# Fitting a minibinder to cytochrome C biogenesis protein

A cysteine sits in a loop of cytochrome C biogenesis protein, flanked by a valine and a tyrosine, with two prolines just beyond. This largely nonpolar stretch, together with the target's N-terminal helical region, forms much of the site for a 76-residue minibinder made of two helices and a connecting loop.

The target sequence is: MTKHFFRMMHTRHLFQCFIVMAFAWAAFAHAEPTLLEPDQAFQVKVQQRHNDDVTAHFTIADNYYLYRDRMRIAVKDSPGVVIQSVRFPAGIMKQDPNFGRMEIYKNGVVVNIVLKRPAGTQKVTLVTDYQGCEEKTGVCYPPMQKAHTLTLKN

The starting binder is: SSNEEIIELLKEMFREIIKEDKENIEEAKKMMMEIMPPFFDADLSEEEKEELKELLYYIKEFQKEIALYKAMIAQL

Folding the sequences together gives this model.
Amino acid sequence: MTKHFFRMMHTRHLFQCFIVMAFAWAAFAHAEPTLLEPDQAFQVKVQQRHNDDVTAHFTIADNYYLYRDRMRIAVKDSPGVVIQSVRFPAGIMKQDPNFGRMEIYKNGVVVNIVLKRPAGTQKVTLVTDYQGCEEKTGVCYPPMQKAHTLTLKN
Amino acid sequence: SSNEEIIELLKEMFREIIKEDKENIEEAKKMMMEIMPPFFDADLSEEEKEELKELLYYIKEFQKEIALYKAMIAQL
Repeated sequence: MTKHFFRMMHTRHLFQCFIVMAFAWAAFAHAEPTLLEPDQAFQVKVQQRHNDDVTAHFTIADNYYLYRDRMRIAVKDSPGVVIQSVRFPAGIMKQDPNFGRMEIYKNGVVVNIVLKRPAGTQKVTLVTDYQGCEEKTGVCYPPMQKAHTLTLKN
Repeated sequence: SSNEEIIELLKEMFREIIKEDKENIEEAKKMMMEIMPPFFDADLSEEEKEELKELLYYIKEFQKEIALYKAMIAQL
């Protein structure tokens, strides 16, 4: 399927080179893409606050939003460690053109996580799953997954 | 004058390219939504993830083309 777009873009690039040579080259576009790279649109940092309290700080670019119901936090490769609770703050209700009525977050969100771990546990790996869209274009980004390895302090 | 006629034909050609780019963006968005699961607990294959990344790339390229041709029209 994407081969269609590849061939179209290649043909268009050849045509664009000809048009640029026909016009004054000093005025060639300074247009920047309106869509951010995925890691620029959505960022997450996971930090231990104290003991078994962990926070996931999501940074959400202007004109972007994350779906509350598509956020997941899980433990990976950390024997005996489980998530005891995850607390999501209240979001905003949106009639989303892609998925219908959805709760979303804009600007940023802090998710509170409580771990349960065996005595002496010094490391945990948490995996965050999240998905969001750009509001003006209606373009939804692929689901993202990030791993966070914490060295736990007592 | 014939120069004005040529310029207007060129602008019409650019507007048609912009129209095609907008249609291709909407098609690419539809293709992405068909790949993405309607529910949050389905896993995507590595091939599906790569296809989604490629579609996002093409949407960004079409947006760049739209901006380019709009700027060219404004100069004419």

All structures and binding effects here are predicted, and none has been measured. Each mutant is built on the incumbent, the best design so far, and compared with it.

## Along the binder's helices

The binder's Tyr69 rests against the target's Gln16. Is Y69M a help, a hindrance, or neither for predicted binding? Neither, really. Methionine only grazes the target's Ile19, suggesting that the ring's contact contributes little.

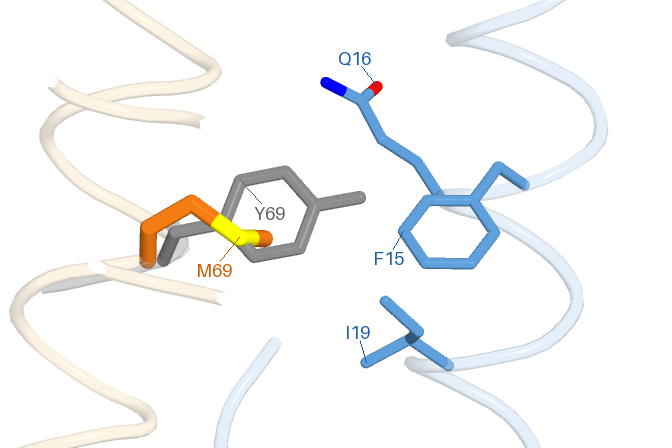
Y69M beside the target's Phe15, Gln16 and Ile19, with the old side chain gray, the new one orange and target residues blue. In every panel, a dashed line is a polar contact in that particular model; the text goes by what most predictions agree on, which may be fewer bonds.

The binder's Lys60 and Gln63 touch the target's Leu35, with Lys60 also forming a salt bridge to Glu37, while binder Glu61 meets target Met9. Does K60V+E61T+Q63I weaken or strengthen the modelled grip? It is essentially unchanged. Val60 and Ile63 keep touching Leu35, Ile63 adds target Pro33, and Thr61 brushes target His13. Nonpolar packing may offset the lost salt bridge.

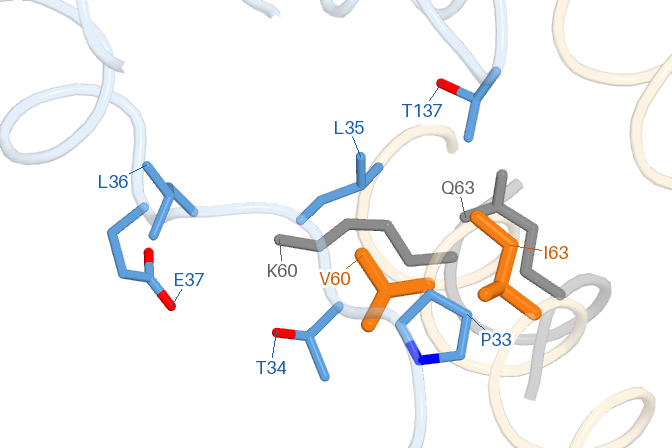
Q63I and K60V with the target's Pro33, Leu35 and Glu37.

On the binder's first helix, Leu10 leans on the target's Phe23. Does L10F reduce predicted binding? No, binding holds. Phenylalanine meets the same partner, apparently gaining nothing from its extra bulk.

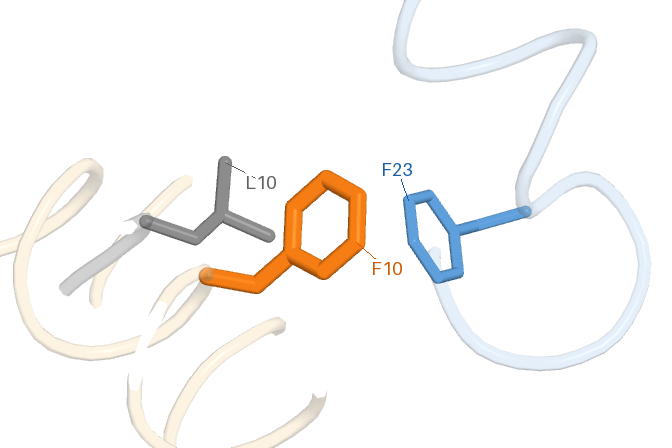
L10F beside the target's Phe23.

## The connecting loop and the second helix

The binder's Phe40 lies against the target's Arg70 and Arg72. Is computed binding impaired by F40Q? No, it's preserved. Glutamine hardly reaches Arg70, but binder Pro38 now meets target Phe99, which may compensate.

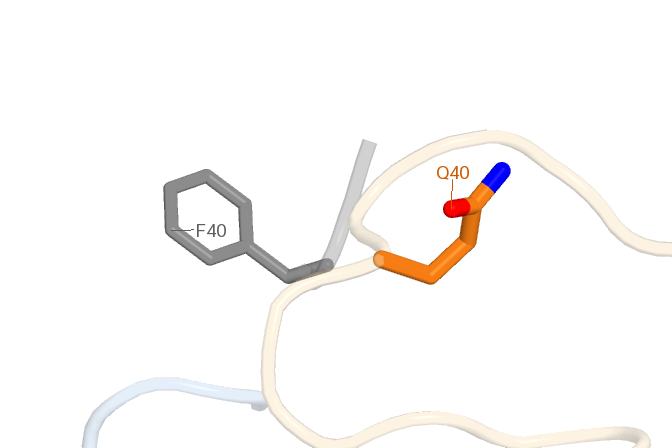
F40Q, with the old binder laid onto the new pose.

Near the binder's C-terminus, Gln75 has no lasting partner. What is the verdict on Q75V? It is predicted neither to help nor to hinder. Valine just skims the target's Ala26, probably too lightly to matter.

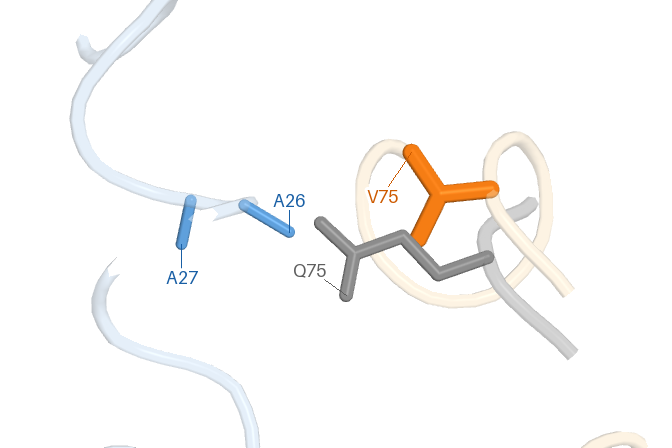
Q75V near the target's Ala26 and Ala27.

The binder's Tyr58 nestles among the target's Thr2, Phe5, Phe6 and Met9. Does Y58F loosen or tighten the expected hold? Neither. The ring loses Thr2 but keeps its nonpolar neighbours, so the hydroxyl looks dispensable.

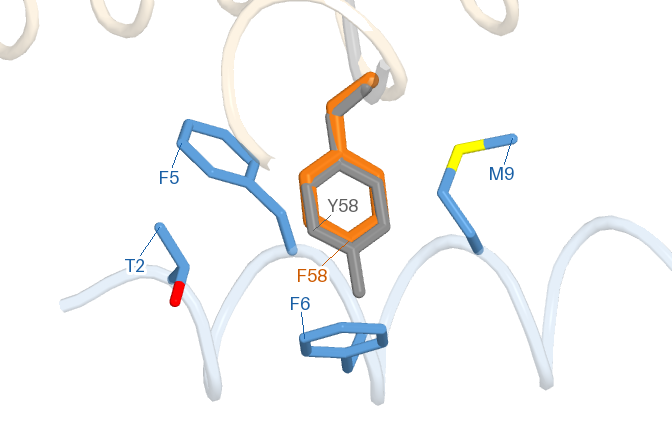
Y58F among the target's Thr2, Phe5, Phe6 and Met9.

Back in the binder's loop, Phe39 makes only glancing contact with the target's Arg70. Does F39K reduce binding? No, predicted binding increases greatly, and this mutant becomes the incumbent.

Lys39 settles against Arg70, the backbone of binder Met36 gains a hydrogen bond to that arginine, and binder Asp41 reaches target Gln145. Lysine and arginine are both positive, so attraction between them is no explanation. More likely, replacing a bulky ring with a flexible chain lets the loop seat differently.

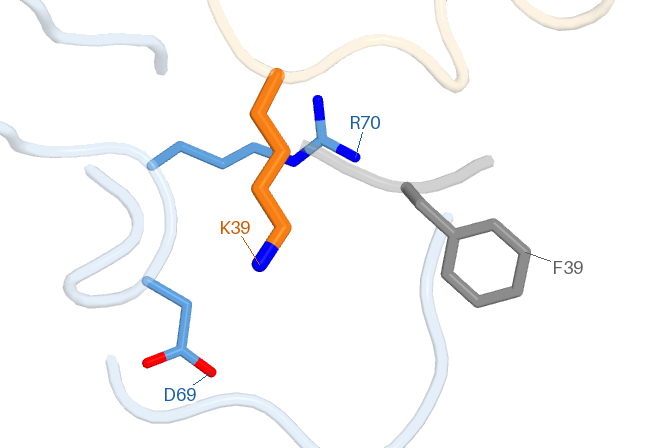
F39K near the target's Asp69 and Arg70, with the old binder laid onto the new pose.

In this incumbent, the backbone of Pro37 hydrogen-bonds to target Arg70, Lys60 meets target Leu35 and Glu37, and Gln75 grazes target Ala26. Is binding impaired by P37Y+K60R+Q75M? Not at all; it's predicted to be enhanced, and all three substitutions carry forward.

Tyr37 lies against target Phe99, and Met75 against Ala26. Arg60 keeps the salt bridge and adds hydrogen bonds to the backbone of target Leu35 and Leu36, a job suited to arginine's several donors. The binder's Met32, Met33 and Met36 gain contacts along the target's cysteine loop, although Met36 and Lys39 lose their recent links to Arg70. With three changes at once, none can take the credit alone.

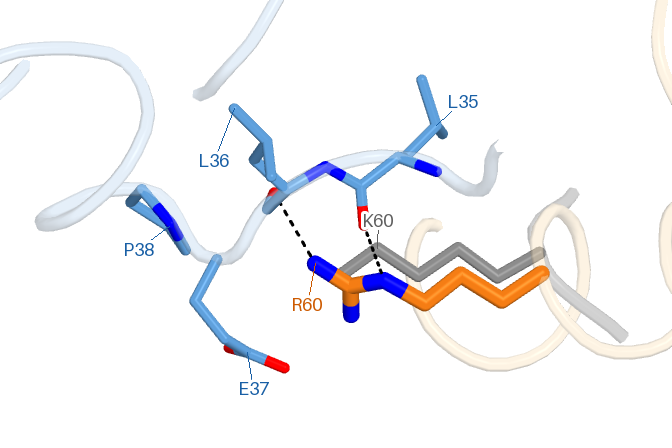
K60R with the target's Leu35, Leu36, Glu37 and Pro38.

## At the target's cysteine loop

The binder's Met36 fits against the target's Cys140, Tyr141 and Pro143. Would M36K be a help, a hindrance, or neither? A large hindrance to predicted binding, so methionine stays. Lysine still touches Cys140 and hydrogen-bonds to the backbone of Cys140 and Tyr141, but gives up the packing against Tyr141 and Pro143. Those bonds probably cannot repay the cost of moving a charge from water into a nonpolar patch.

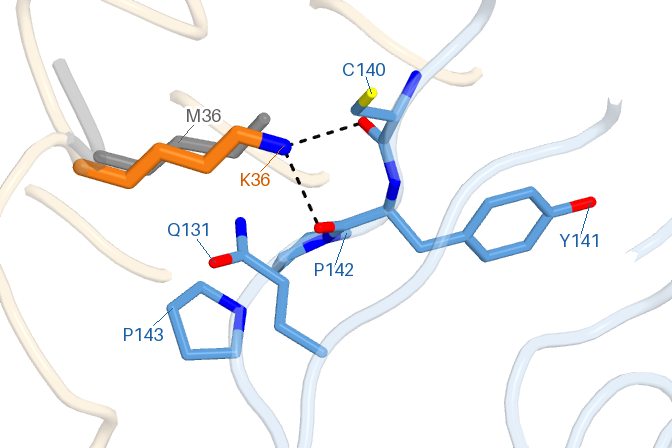
M36K beside the target's Cys140, Tyr141, Pro142 and Pro143.

## Across the helical face

The binder's Tyr69 now only brushes the target's Gln16 and Ile19. Does Y69V weaken or strengthen the computed grip? Neither, it is about the same. Valine finds no steady partner, which, together with the methionine result, suggests that this position carries little load.

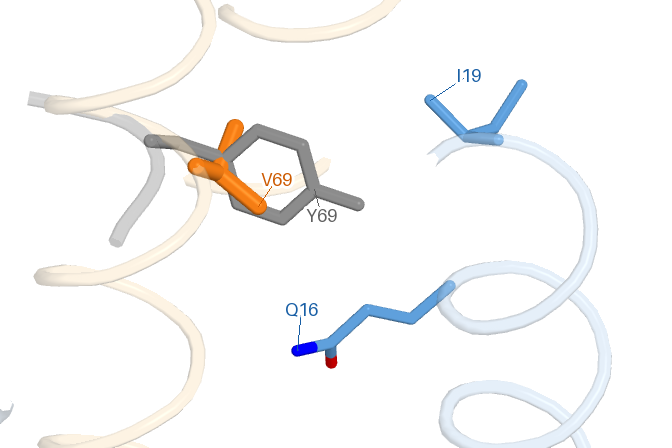
Y69V near the target's Gln16 and Ile19.

The binder's Glu65 forms a salt bridge with target Arg12 and a hydrogen bond with Gln16. Further along the binder, Ala67 skims target Glu32 and Met72 touches target Phe23. Does E65S+A67S+M72A reduce binding? No, modelled binding holds. Ser65 hydrogen-bonds to both Arg12 and Gln16, while Ser67 and Ala72 keep the old neighbours. New contacts from binder Phe14 and Leu68 to target Ile19 may help make up for the trimmed side chains.

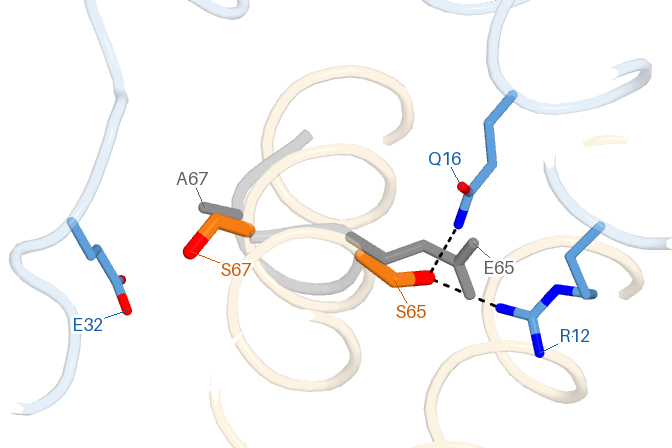
E65S and A67S with the target's Arg12, Gln16 and Glu32.

The binder's Ala71 makes no consistent contact with the target. Is binding impaired by A71Y? No, it's predicted to be preserved. Tyrosine reaches target Ala26 and His30, and the contacts don't explain why this brings no gain.

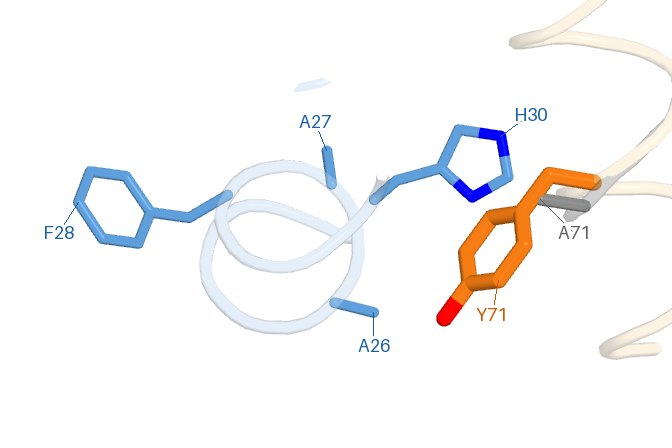
A71Y beside the target's Ala26, Ala27, Phe28 and His30.

Binder Met31 rests on target Met1 and Phe5, binder Leu52 on target Pro142, and binder Arg60 holds the target's Leu35 to Glu37 stretch. Does M31F+L52K+R60Y help, hinder, or do neither? It hinders predicted binding severely and is dropped.

The mutant cannot be placed reliably on the target, so its contacts are unknown. Crowding at position 31, a charge beside Pro142 and the loss of arginine's bonds are all possible causes, and they cannot be separated here.

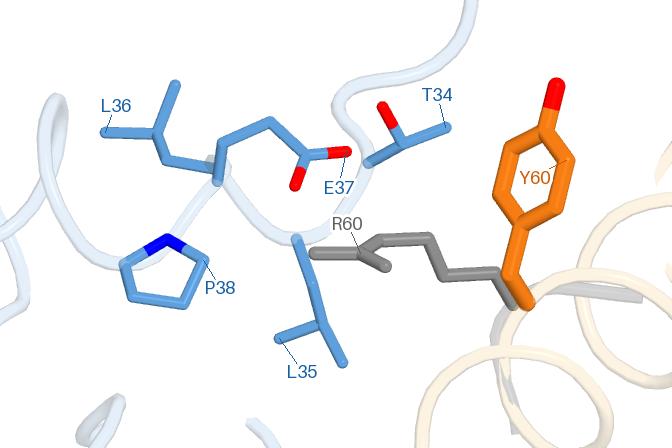
R60Y near the target's Leu35, Leu36 and Glu37, with the mutant laid onto the earlier design's pose.

In the incumbent, Phe14 has no stable partner on the target. Does F14M weaken or strengthen the expected grip? It stays much the same. Methionine also finds nothing to hold, so the interface probably feels little difference.

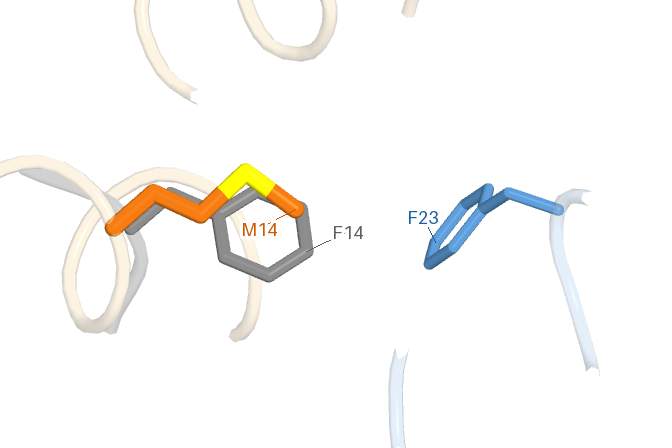
F14M with the target's Phe23.

At that same unengaged phenylalanine, does F14Y reduce binding? No, predicted binding holds. Tyrosine makes no lasting contact either, and the similar showing of all three side chains suggests a peripheral position.

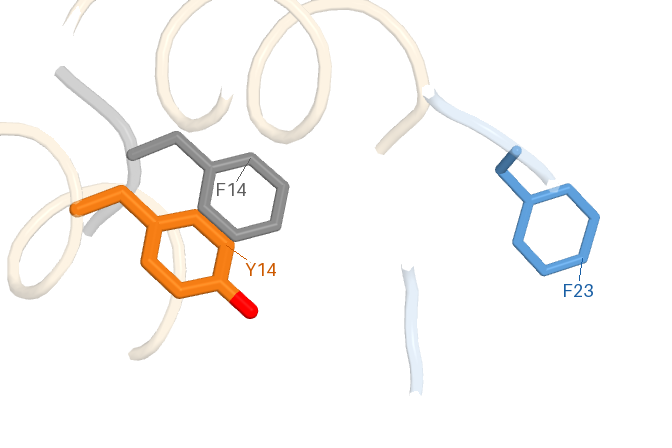
F14Y with the target's Phe23.

## Beside the target's Arg70

The binder's Pro38 hydrogen-bonds through its backbone to the target's Arg70. Is computed binding impaired by P38G? Not at all; it's enhanced, and the substitution is kept.

Gly38 only grazes Arg70. Elsewhere, binder Ile59 gains target Leu35, while binder Met33 loses target Cys140. These contacts don't clearly explain the gain, though glycine allows backbone shapes that proline forbids and may let the helices settle better.

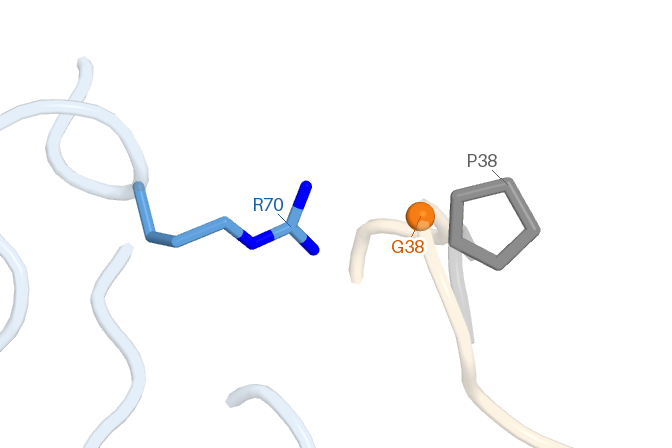
P38G beside the target's Arg70.

## What this target wants

The best design overall carries P37Y+P38G+F39K+K60R+Q75M. It is predicted to bind far better than the starting binder, and its interface is modelled with confidence.

Its sequence is: SSNEEIIELLKEMFREIIKEDKENIEEAKKMMMEIMYGKFDADLSEEEKEELKELLYYIREFQKEIALYKAMIAML

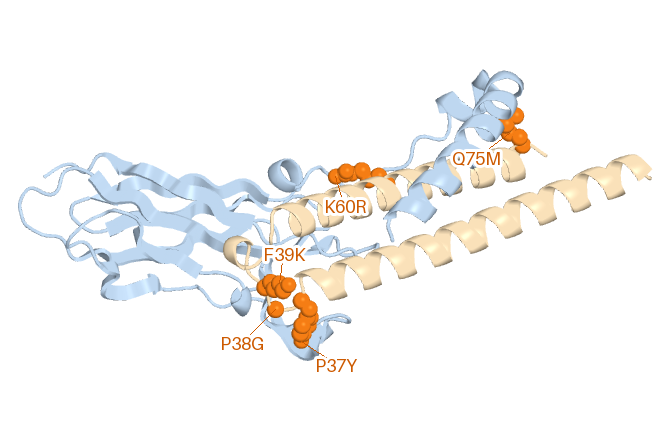
The whole final complex, with the target pale blue, the binder pale orange and side chains that differ from the start as orange spheres.

The predictions favor nonpolar cover for the target's cysteine loop, supplied by the binder's Met32, Met36, Leu44, Leu52, Leu56 and Ile59. A second nonpolar patch, around target Phe5 and Met9, takes binder Met31, Leu55, Phe62 and a ring at position 58, either tyrosine or phenylalanine. Most of these roles are read from the modelled structure, without a single substitution to test them.

Around those patches, the favored design pairs binder Arg60 with target Glu37 and the nearby backbone, and binder Glu20, Asp21 and Glu65 with target Arg12, although the salt bridges at 60 and 65 each appear replaceable in combined mutants. In the binder's loop, the predictions favor flexible residues, with lysine at 39 and glycine at 38 each supported by its own mutant. Tyr37, Arg60 and Met75 are supported only as a group.

The clearest thing to avoid is lysine at binder position 36, even with the hydrogen bonds it offers, along with the combination M31F+L52K+R60Y. The substitutions tried at binder positions 10, 14, 40, 69 and 71 leave predicted binding about where it was.